A minibinder for anti-lipopolysaccharide factor 2

How can a small protein hold on to a surface that mixes positive charges, exposed hydrophobic side chains and the open edge of a β-sheet? Charges and backbone groups need partners when they give up water, while hydrophobic patches need a close fit. This is the problem posed by anti-lipopolysaccharide factor 2 from Penaeus shrimp.

The target sequence, which may be one domain of the protein: MRPSVMITLLVLVLAAQCNAKKKGKLTKEVARHLLGHWTTKRVTFMGHSCKIEVEHRFSHWTVYHQCTFTCDHWPNITGKASSRCKLATAKESVRDFVDKAINSNLIRRIDVERWLEEQRNGSTTLT

The starting 64-residue binder: NLSEFEQSAIREDAMLDRILARIREKFAGRSSVSEAETIDAFRENGVKARYDPERDEFDLEPLN

Structure prediction before any mutation:
Amino acid sequence: MRPSVMITLLVLVLAAQCNAKKKGKLTKEVARHLLGHWTTKRVTFMGHSCKIEVEHRFSHWTVYHQCTFTCDHWPNITGKASSRCKLATAKESVRDFVDKAINSNLIRRIDVERWLEEQRNGSTTLT
Amino acid sequence: NLSEFEQSAIREDAMLDRILARIREKFAGRSSVSEAETIDAFRENGVKARYDPERDEFDLEPLN
Repeated sequence: MRPSVMITLLVLVLAAQCNAKKKGKLTKEVARHLLGHWTTKRVTFMGHSCKIEVEHRFSHWTVYHQCTFTCDHWPNITGKASSRCKLATAKESVRDFVDKAINSNLIRRIDVERWLEEQRNGSTTLT
Repeated sequence: NLSEFEQSAIREDAMLDRILARIREKFAGRSSVSEAETIDAFRENGVKARYDPERDEFDLEPLN
């Protein structure tokens, strides 16, 4: 699952070189991790139980999704997104949650980065 | 390498696209379609639809 240290460093360098829009990188990585490991109705974020709820809507001759991401530990924050692609909408709802939580000082950016690093270190070592 | 959620979401979107295409074809050329006609069209395709008057939209039953 995790790339080698050499591959990880190369990817980070390339991302920095191509990065014209820096906002949201951290939230994007959180969303990728949580949805990439989603095998049940609940996921664990920073040691806390969270869920994604999806509604399907039809209007103006199109079907679109509305997603909310919530965590029991932070009941005052709701991550929300709406689009025609279910996977992208779910990812954006997670990103919206994390962004709101950081901007509200309920969690610190450094703590999210530490949690992500712990998730990586919990993976099988590279071959 | 895709999680169950990711695989299910991709399949669901493909299914909804096929259903939407069939519904659009059924009502091609219509200037308006009633609430009942819309609900019936989704039912013919195995989807329960319910009108939400507060949002002026239809809620569709989750497919998975």

The binder lays its first helix across the site and pairs its second strand with a target strand. Each round applies one or more swaps to the working design, the best so far, and compares the result with it. All structures and effects come from a predictive model, and none is measured.

Problem. Round 1 makes E12R+F58L, reversing a charge on the binder's first helix and removing a ring from its second strand. How does the variant rank?

Solution. It ranks worse, and the model cannot place it confidently. In the starting design, binder Glu12 forms a salt bridge with target Lys86, while binder Phe58 packs against the target's own Phe58 and shares a backbone hydrogen bond with it. Arginine might repel the lysine, but the two swaps cannot be judged separately.

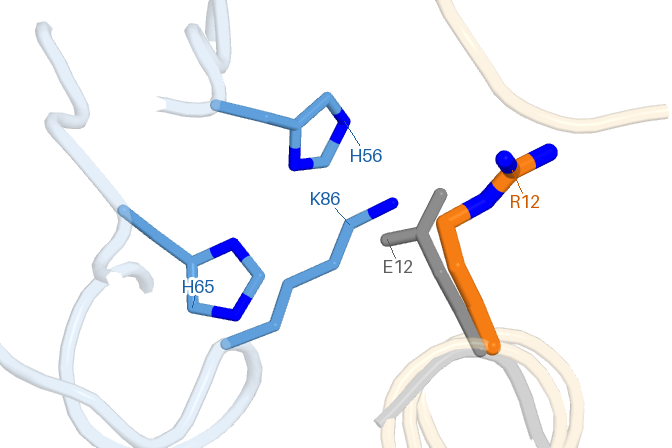
E12R overlaid on the earlier pose near target His56, His65 and Lys86, with the old side chain gray, the new one orange and target residues blue. Throughout, dashed lines are the polar contacts of just the one model drawn; the text follows the consensus of the predictions, so the two can differ.

Problem. Round 2 enlarges a hydrophobic residue on the first helix with L20F. What follows?

Solution. Predicted binding is reduced, and no reliable pose emerges. Binder Leu20 fits against target Phe58, Thr62 and Val63, in a space that may not suit a rigid ring.

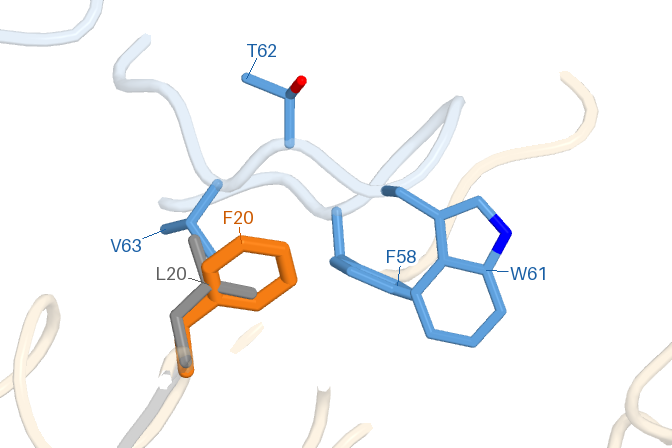
L20F beside target Phe58, Trp61, Thr62 and Val63.

Problem. Round 3 combines S3N+L60H, near the binder's N-terminus and on its second strand. Is binding more or less likely?

Solution. It is far less likely, by the model, and the pose is uncertain. Binder Ser3 originally hydrogen-bonds to the backbone of target Leu35. Binder Leu60 pairs backbones with target His56 and packs against His56, Arg57, Phe58 and Val63. Polar histidine may suit that patch poorly, though either swap could be responsible.

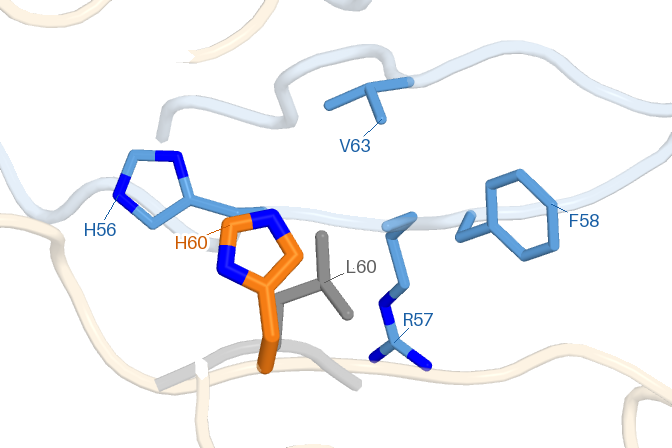
L60H overlaid on the earlier pose near target His56, Arg57, Phe58 and Val63.

Problem. Round 4 removes an acid from the binder's first strand with D52P. Does it matter?

Solution. Predicted binding is essentially unchanged. Binder Asp52 had a salt bridge with target Arg57, whereas proline makes no lasting contact, and binder Glu57 also stops packing on target Tyr64. The bridge seems dispensable, perhaps because binder Asp59 also pairs with that arginine. The starting design stays.

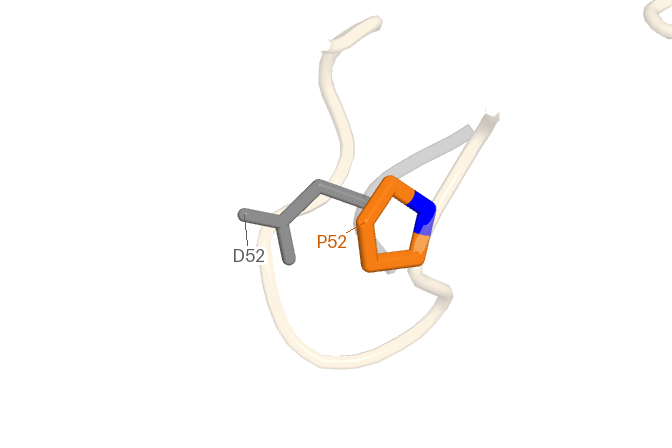
D52P, with the old binder overlaid on the new pose and no target residue near enough to draw.

Problem. Round 5 tries E6D+F58Y, shortening an acid on the first helix and adding a hydroxyl on the second strand. What happens?

Solution. The variant is a poorer predicted binder, with no dependable pose. Binder Glu6 rests against target Leu35 and Leu87, which aspartate may struggle to reach. Tyrosine also alters the ring that meets target Phe58, so the cause is unresolved.

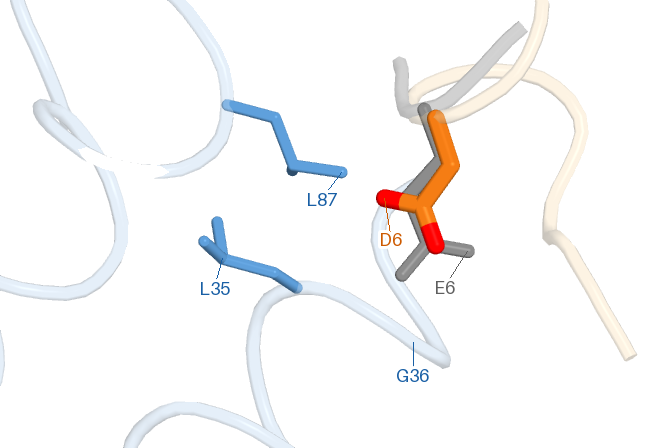
E6D overlaid on the earlier pose near target Leu35, Gly36 and Leu87.

Problem. Round 6 strips a side chain from the first helix with E12G. Which way does computed binding move?

Solution. It goes down sharply, and the model finds no convincing pose. Glycine can offer target Lys86 neither a salt bridge nor side-chain packing. It also tends to destabilize helices, so the loss need not be about charge.

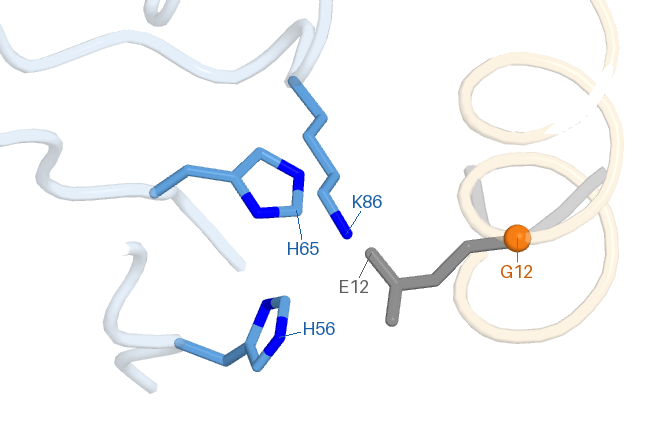
E12G overlaid on the earlier pose near target His56, His65 and Lys86.

Problem. Round 7 puts an aromatic ring at the same position with E12Y. How does it fare?

Solution. It ranks worse. Tyrosine cannot form the salt bridge with target Lys86, and with the pose in doubt there is no telling what it touches instead.

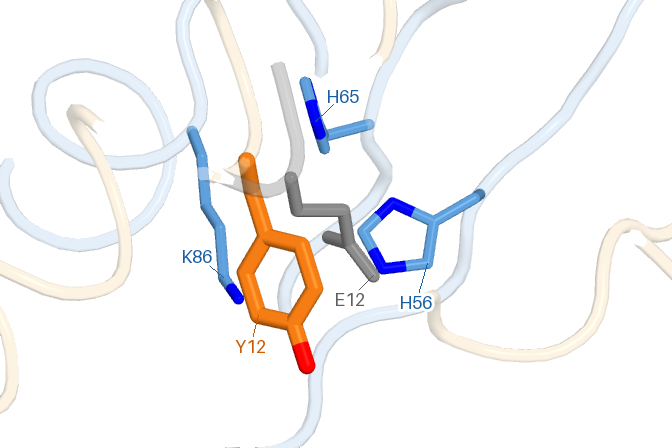
E12Y beside target His56, His65 and Lys86.

Problem. Round 8 makes I23M, farther along the first helix. What does an unbranched side chain do here?

Solution. Predicted binding is greatly improved. Binder Ile23 only grazes target Trp61, whereas Met23 packs against it. Methionine's length and flexibility probably let it settle on the broad indole ring. Binder Leu20 loses contact with target Thr62, and binder Val33 with Trp61, yet this becomes the working design.

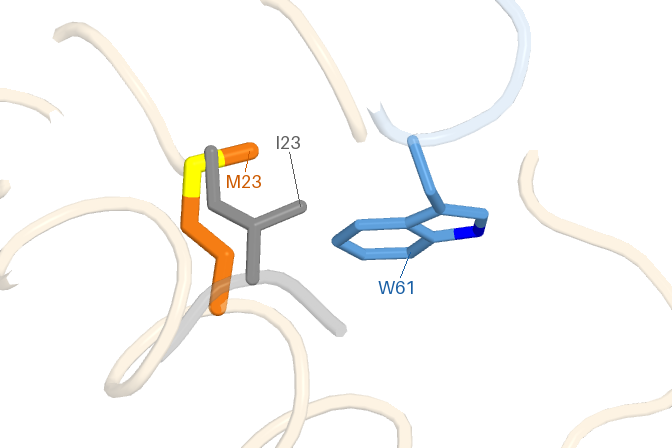
I23M beside target Trp61.

Problem. Round 9 repeats E12Y, now with binder Met23 present. What is the result?

Solution. Computed binding goes down a long way. Binder Tyr12 packs on target His56, His65 and Lys86, but the salt bridge is gone, and binder Phe5 loses contact with Lys86. In this setting, the ring apparently fails to repay those losses.

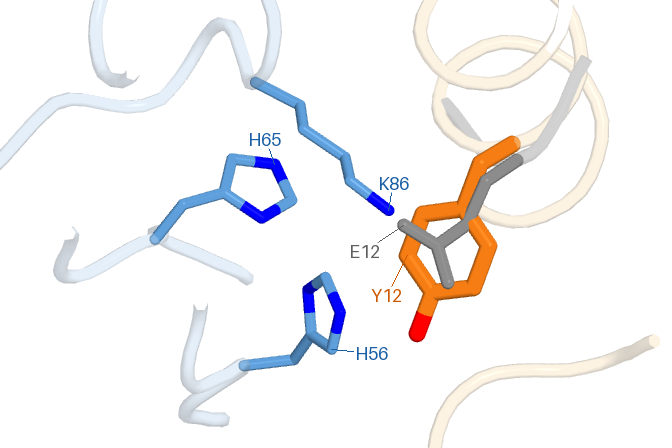
E12Y with target His56, His65 and Lys86.

Problem. Round 10 pairs R24Q on the first helix with P62Y on the second strand. How do they compare with the working design?

Solution. The ranking is about the same, and neither is kept. Binder Gln24 still packs on target Trp61 but lacks the hydrogen bond that arginine made to its backbone, suggesting that this bond is not essential. Binder Tyr62, like the proline before it, merely brushes target His56.

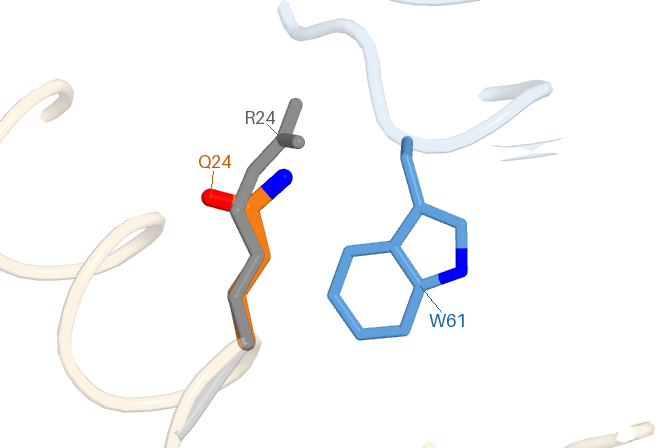
R24Q near target Trp61, with the old binder overlaid on the new pose.

Problem. Round 11 makes L16F+F58H, adding a ring to the first helix and a more polar ring to the second strand. What is the net effect?

Solution. The variant is a better predicted binder and becomes the working design. Binder Leu16 hardly reached target Val63 and His65, while Phe16 packs on both and on His56. Binder His58 keeps the backbone hydrogen bond to target Phe58 but gives up the packing.

Elsewhere, binder Glu12 trades packing on target Lys86 for a hydrogen bond to His56, binder Leu20 regains target Thr62, and binder Glu57 forms a salt bridge with target Arg57. Filling space with Phe16 is a plausible source of the gain, but neither swap is tested alone.

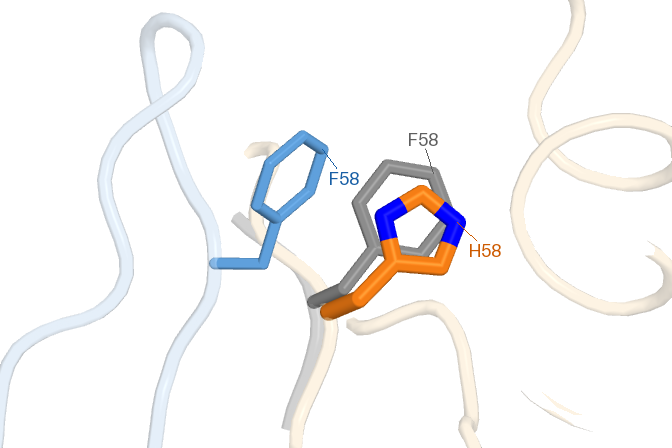
F58H beside target Phe58.

Problem. Round 12 removes two acids with D13Q+D59L, on the first helix and second strand. How does predicted binding respond?

Solution. It is reduced. Binder Asp13 hydrogen-bonds to target His65 and the backbone of Lys86, whereas Gln13 only skims that region. Binder Leu59 packs on target Glu55 and Arg57 in place of a salt bridge to Arg57. Binder Glu12 also loses its bond to target His56, and binder Arg55 switches its hydrogen bond from target Gln66 to Tyr64. The lost polar pairings probably matter, in unknown shares.

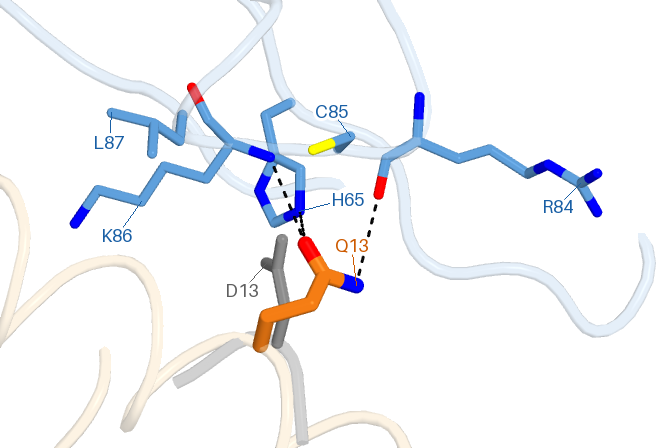
D13Q beside target His65, Arg84, Cys85, Lys86 and Leu87.

Problem. Round 13 makes the binder's second helix more hydrophobic with T38I. What changes?

Solution. Computed binding holds level, so the swap is dropped. Threonine and isoleucine both pack on target Phe58, and the added hydrophobic bulk finds no new partner.

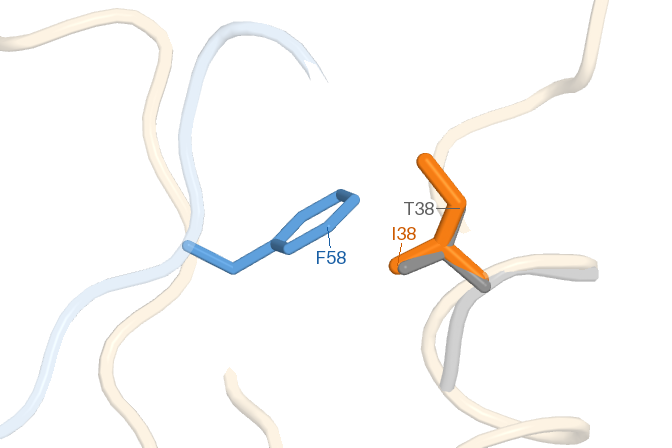
T38I beside target Phe58.

Problem. Round 14 places two valines in the first helix with A9V+L20V. How does the variant rank?

Solution. It ranks far worse. Binder Val9 keeps alanine's contacts with target Lys86 and Leu87, but Val20 reaches only target Phe58, losing Thr62 and Val63. Binder Met23 gains contact with that phenylalanine, while binder Ser3 lets go of target Leu35 and Gly36, and binder Phe5 of Leu35. The helix may sit differently, and valine's β-branching is also unfavorable in helices. Either swap could contribute.

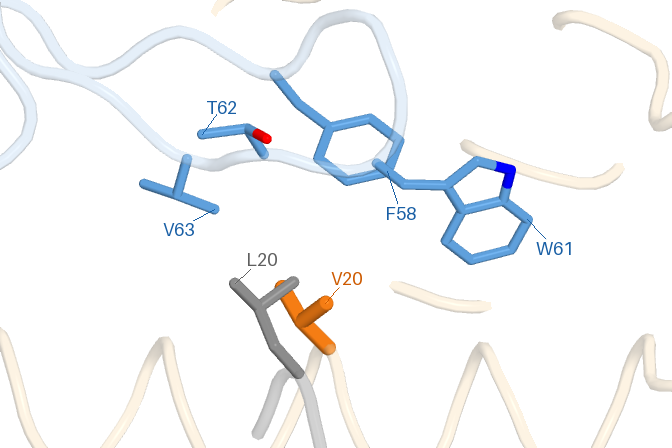
L20V beside target Phe58, Trp61, Thr62 and Val63.

Problem. Round 15 returns to E12Y, now with binder Phe16 and His58 in place. What happens in this setting?

Solution. Predicted binding is about unchanged, and the swap is not kept. Binder Tyr12 packs on target His56 and Lys86, replacing a hydrogen bond and a salt bridge, and binder Phe5 again loses Lys86. The contacts do not explain the contrast with round 9, but a swap's cost evidently depends on the surrounding sequence.

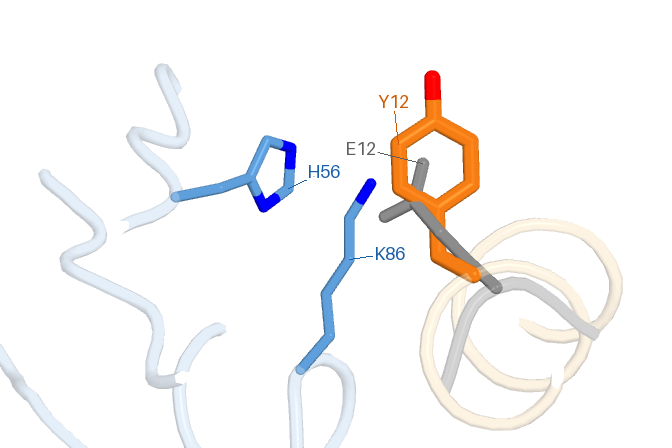
E12Y beside target His56 and Lys86.

Problem. Round 16 puts a smaller, polar residue on the second strand with L60T. How does it fare?

Solution. It is much less likely to bind, by the model. Binder Thr60 retains the backbone hydrogen bond to target His56 but loses all of leucine's packing on His56, Arg57, Phe58 and Val63. Binder Phe16 also loses target His65, although binder Glu12 gains packing on His56. Strand pairing alone appears insufficient here without a hydrophobic side chain.

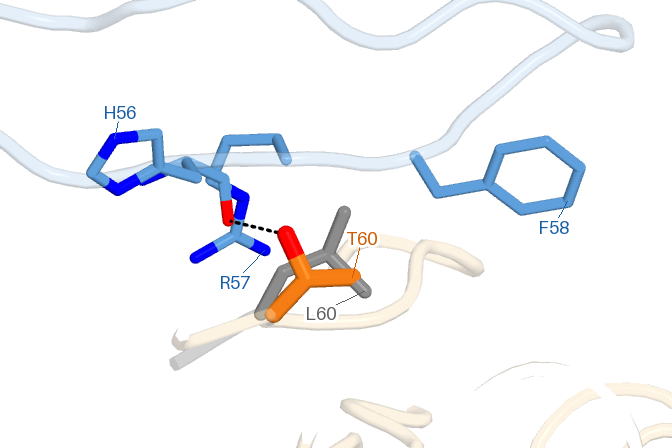
L60T near target His56, Arg57 and Phe58, with the old binder overlaid on the new pose.

Problem. Round 17 introduces a charge on the first helix with M23K. Which way does the ranking move?

Solution. The variant ranks worse. Binder Lys23 still packs on target Trp61 and also reaches Phe58, while binder Leu20 loses target Thr62. Lysine has methionine's reach, but its charged tip is probably costly to shield from water among these rings.

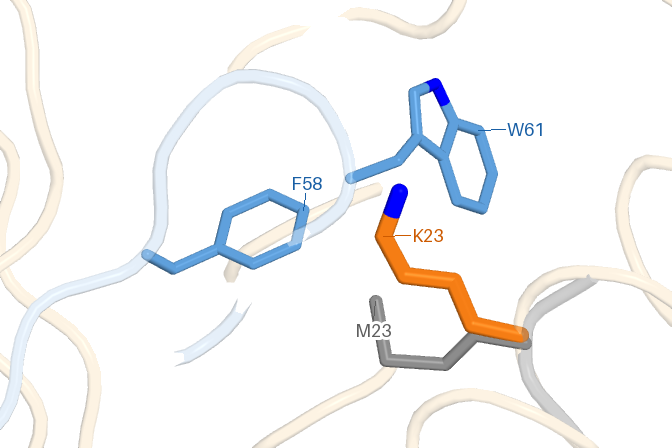
M23K near target Phe58 and Trp61, with the old binder overlaid on the new pose.

Problem. Round 18 replaces two glutamates of the first helix with E4P+E12T. What follows?

Solution. Computed binding goes up, and both swaps enter the working design. Binder Glu4 only grazed target Trp38 and Thr39, whereas Pro4 packs on Thr39. Proline is often well tolerated at the start of a helix and may steady it. Binder Thr12 packs on target Lys86, giving up the salt bridge and the hydrogen bond to His56. Binder Phe5 loses target Lys86, and binder Leu20 loses Thr62. Neither swap can take sole credit, but this design evidently manages without an acid at position 12.

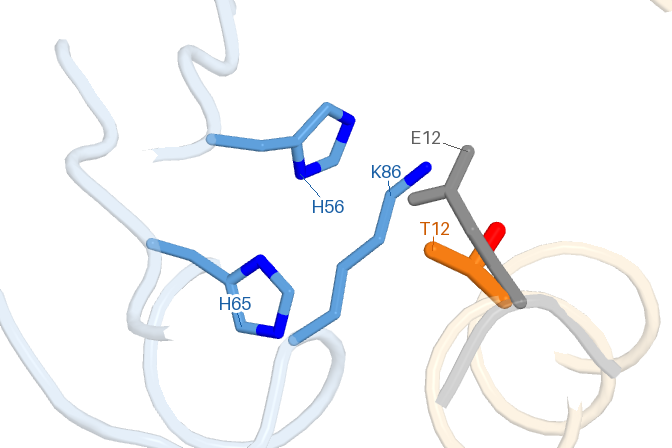
E12T near target His56, His65 and Lys86, with the old binder overlaid on the new pose.

Problem. Round 19 adds polar groups to the first helix and second strand with F16Y+L60Q. What is the effect?

Solution. The variant is a much poorer predicted binder, and its pose is unreliable. Binder Phe16 and Leu60 both pack against target His56 and Val63, so the swaps disturb the same patch. The result fits the earlier losses with polar residues at position 60, though the tyrosine may contribute.

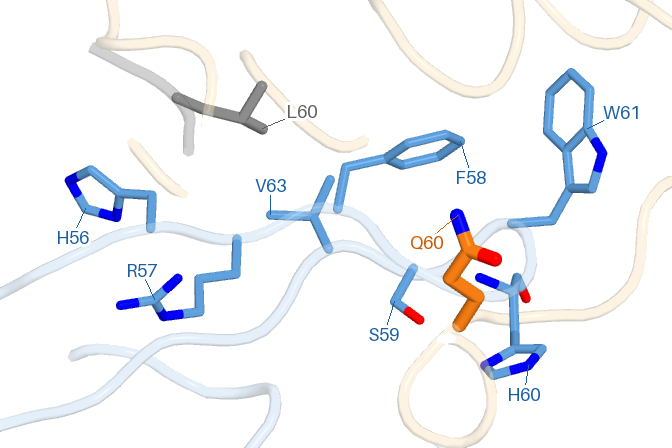
L60Q overlaid on the earlier pose near target His56, Arg57, Phe58 and Val63.

The best design is the one from round 18, carrying E4P+E12T+L16F+I23M+F58H. It ranks far better than the start, and the model is confident of its interface.

Its sequence: NLSPFEQSAIRTDAMFDRILARMREKFAGRSSVSEAETIDAFRENGVKARYDPERDEHDLEPLN

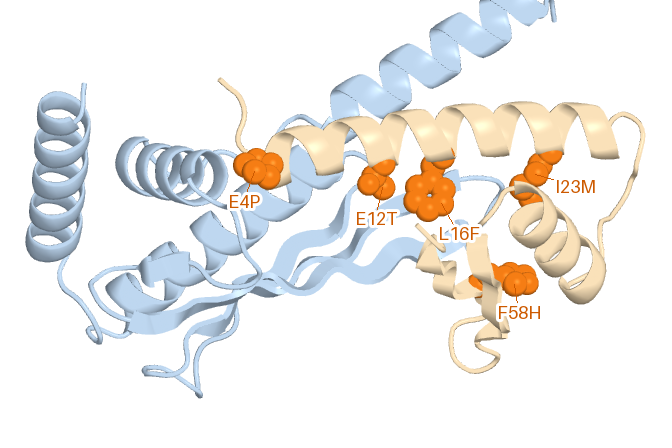
The whole final complex, with the target pale blue, the binder pale orange and the side chains that differ from the start as orange spheres.

The predictions favor a binder that covers the target's hydrophobic side chains while pairing backbones with its His56 and Phe58. The clearest single-swap evidence supports flexible, uncharged Met23 against target Trp61, and leucine at binder positions 20 and 60 against target Phe58 and Val63. Binder Phe16 over target His56, Val63 and His65, and Pro4 against target Thr39, are favored as members of paired swaps. Binder Phe5, never varied, covers target Leu35, Trp38, Leu87 and Ala90.

Among polar contacts, the predictions favor keeping binder Asp13 for target His65 and the Lys86 backbone, and binder Asp59 for target Arg57, though these are tested only together. Binder positions 24, 38, 52 and 62 tolerate the swaps tried. Position 12 depends on context, with glutamate preferred early and threonine accommodated later. The changes to avoid, by the model, are glycine at binder position 12, lysine at 23, polar residues at 60, and a ring or, less certainly, a shorter side chain at 20.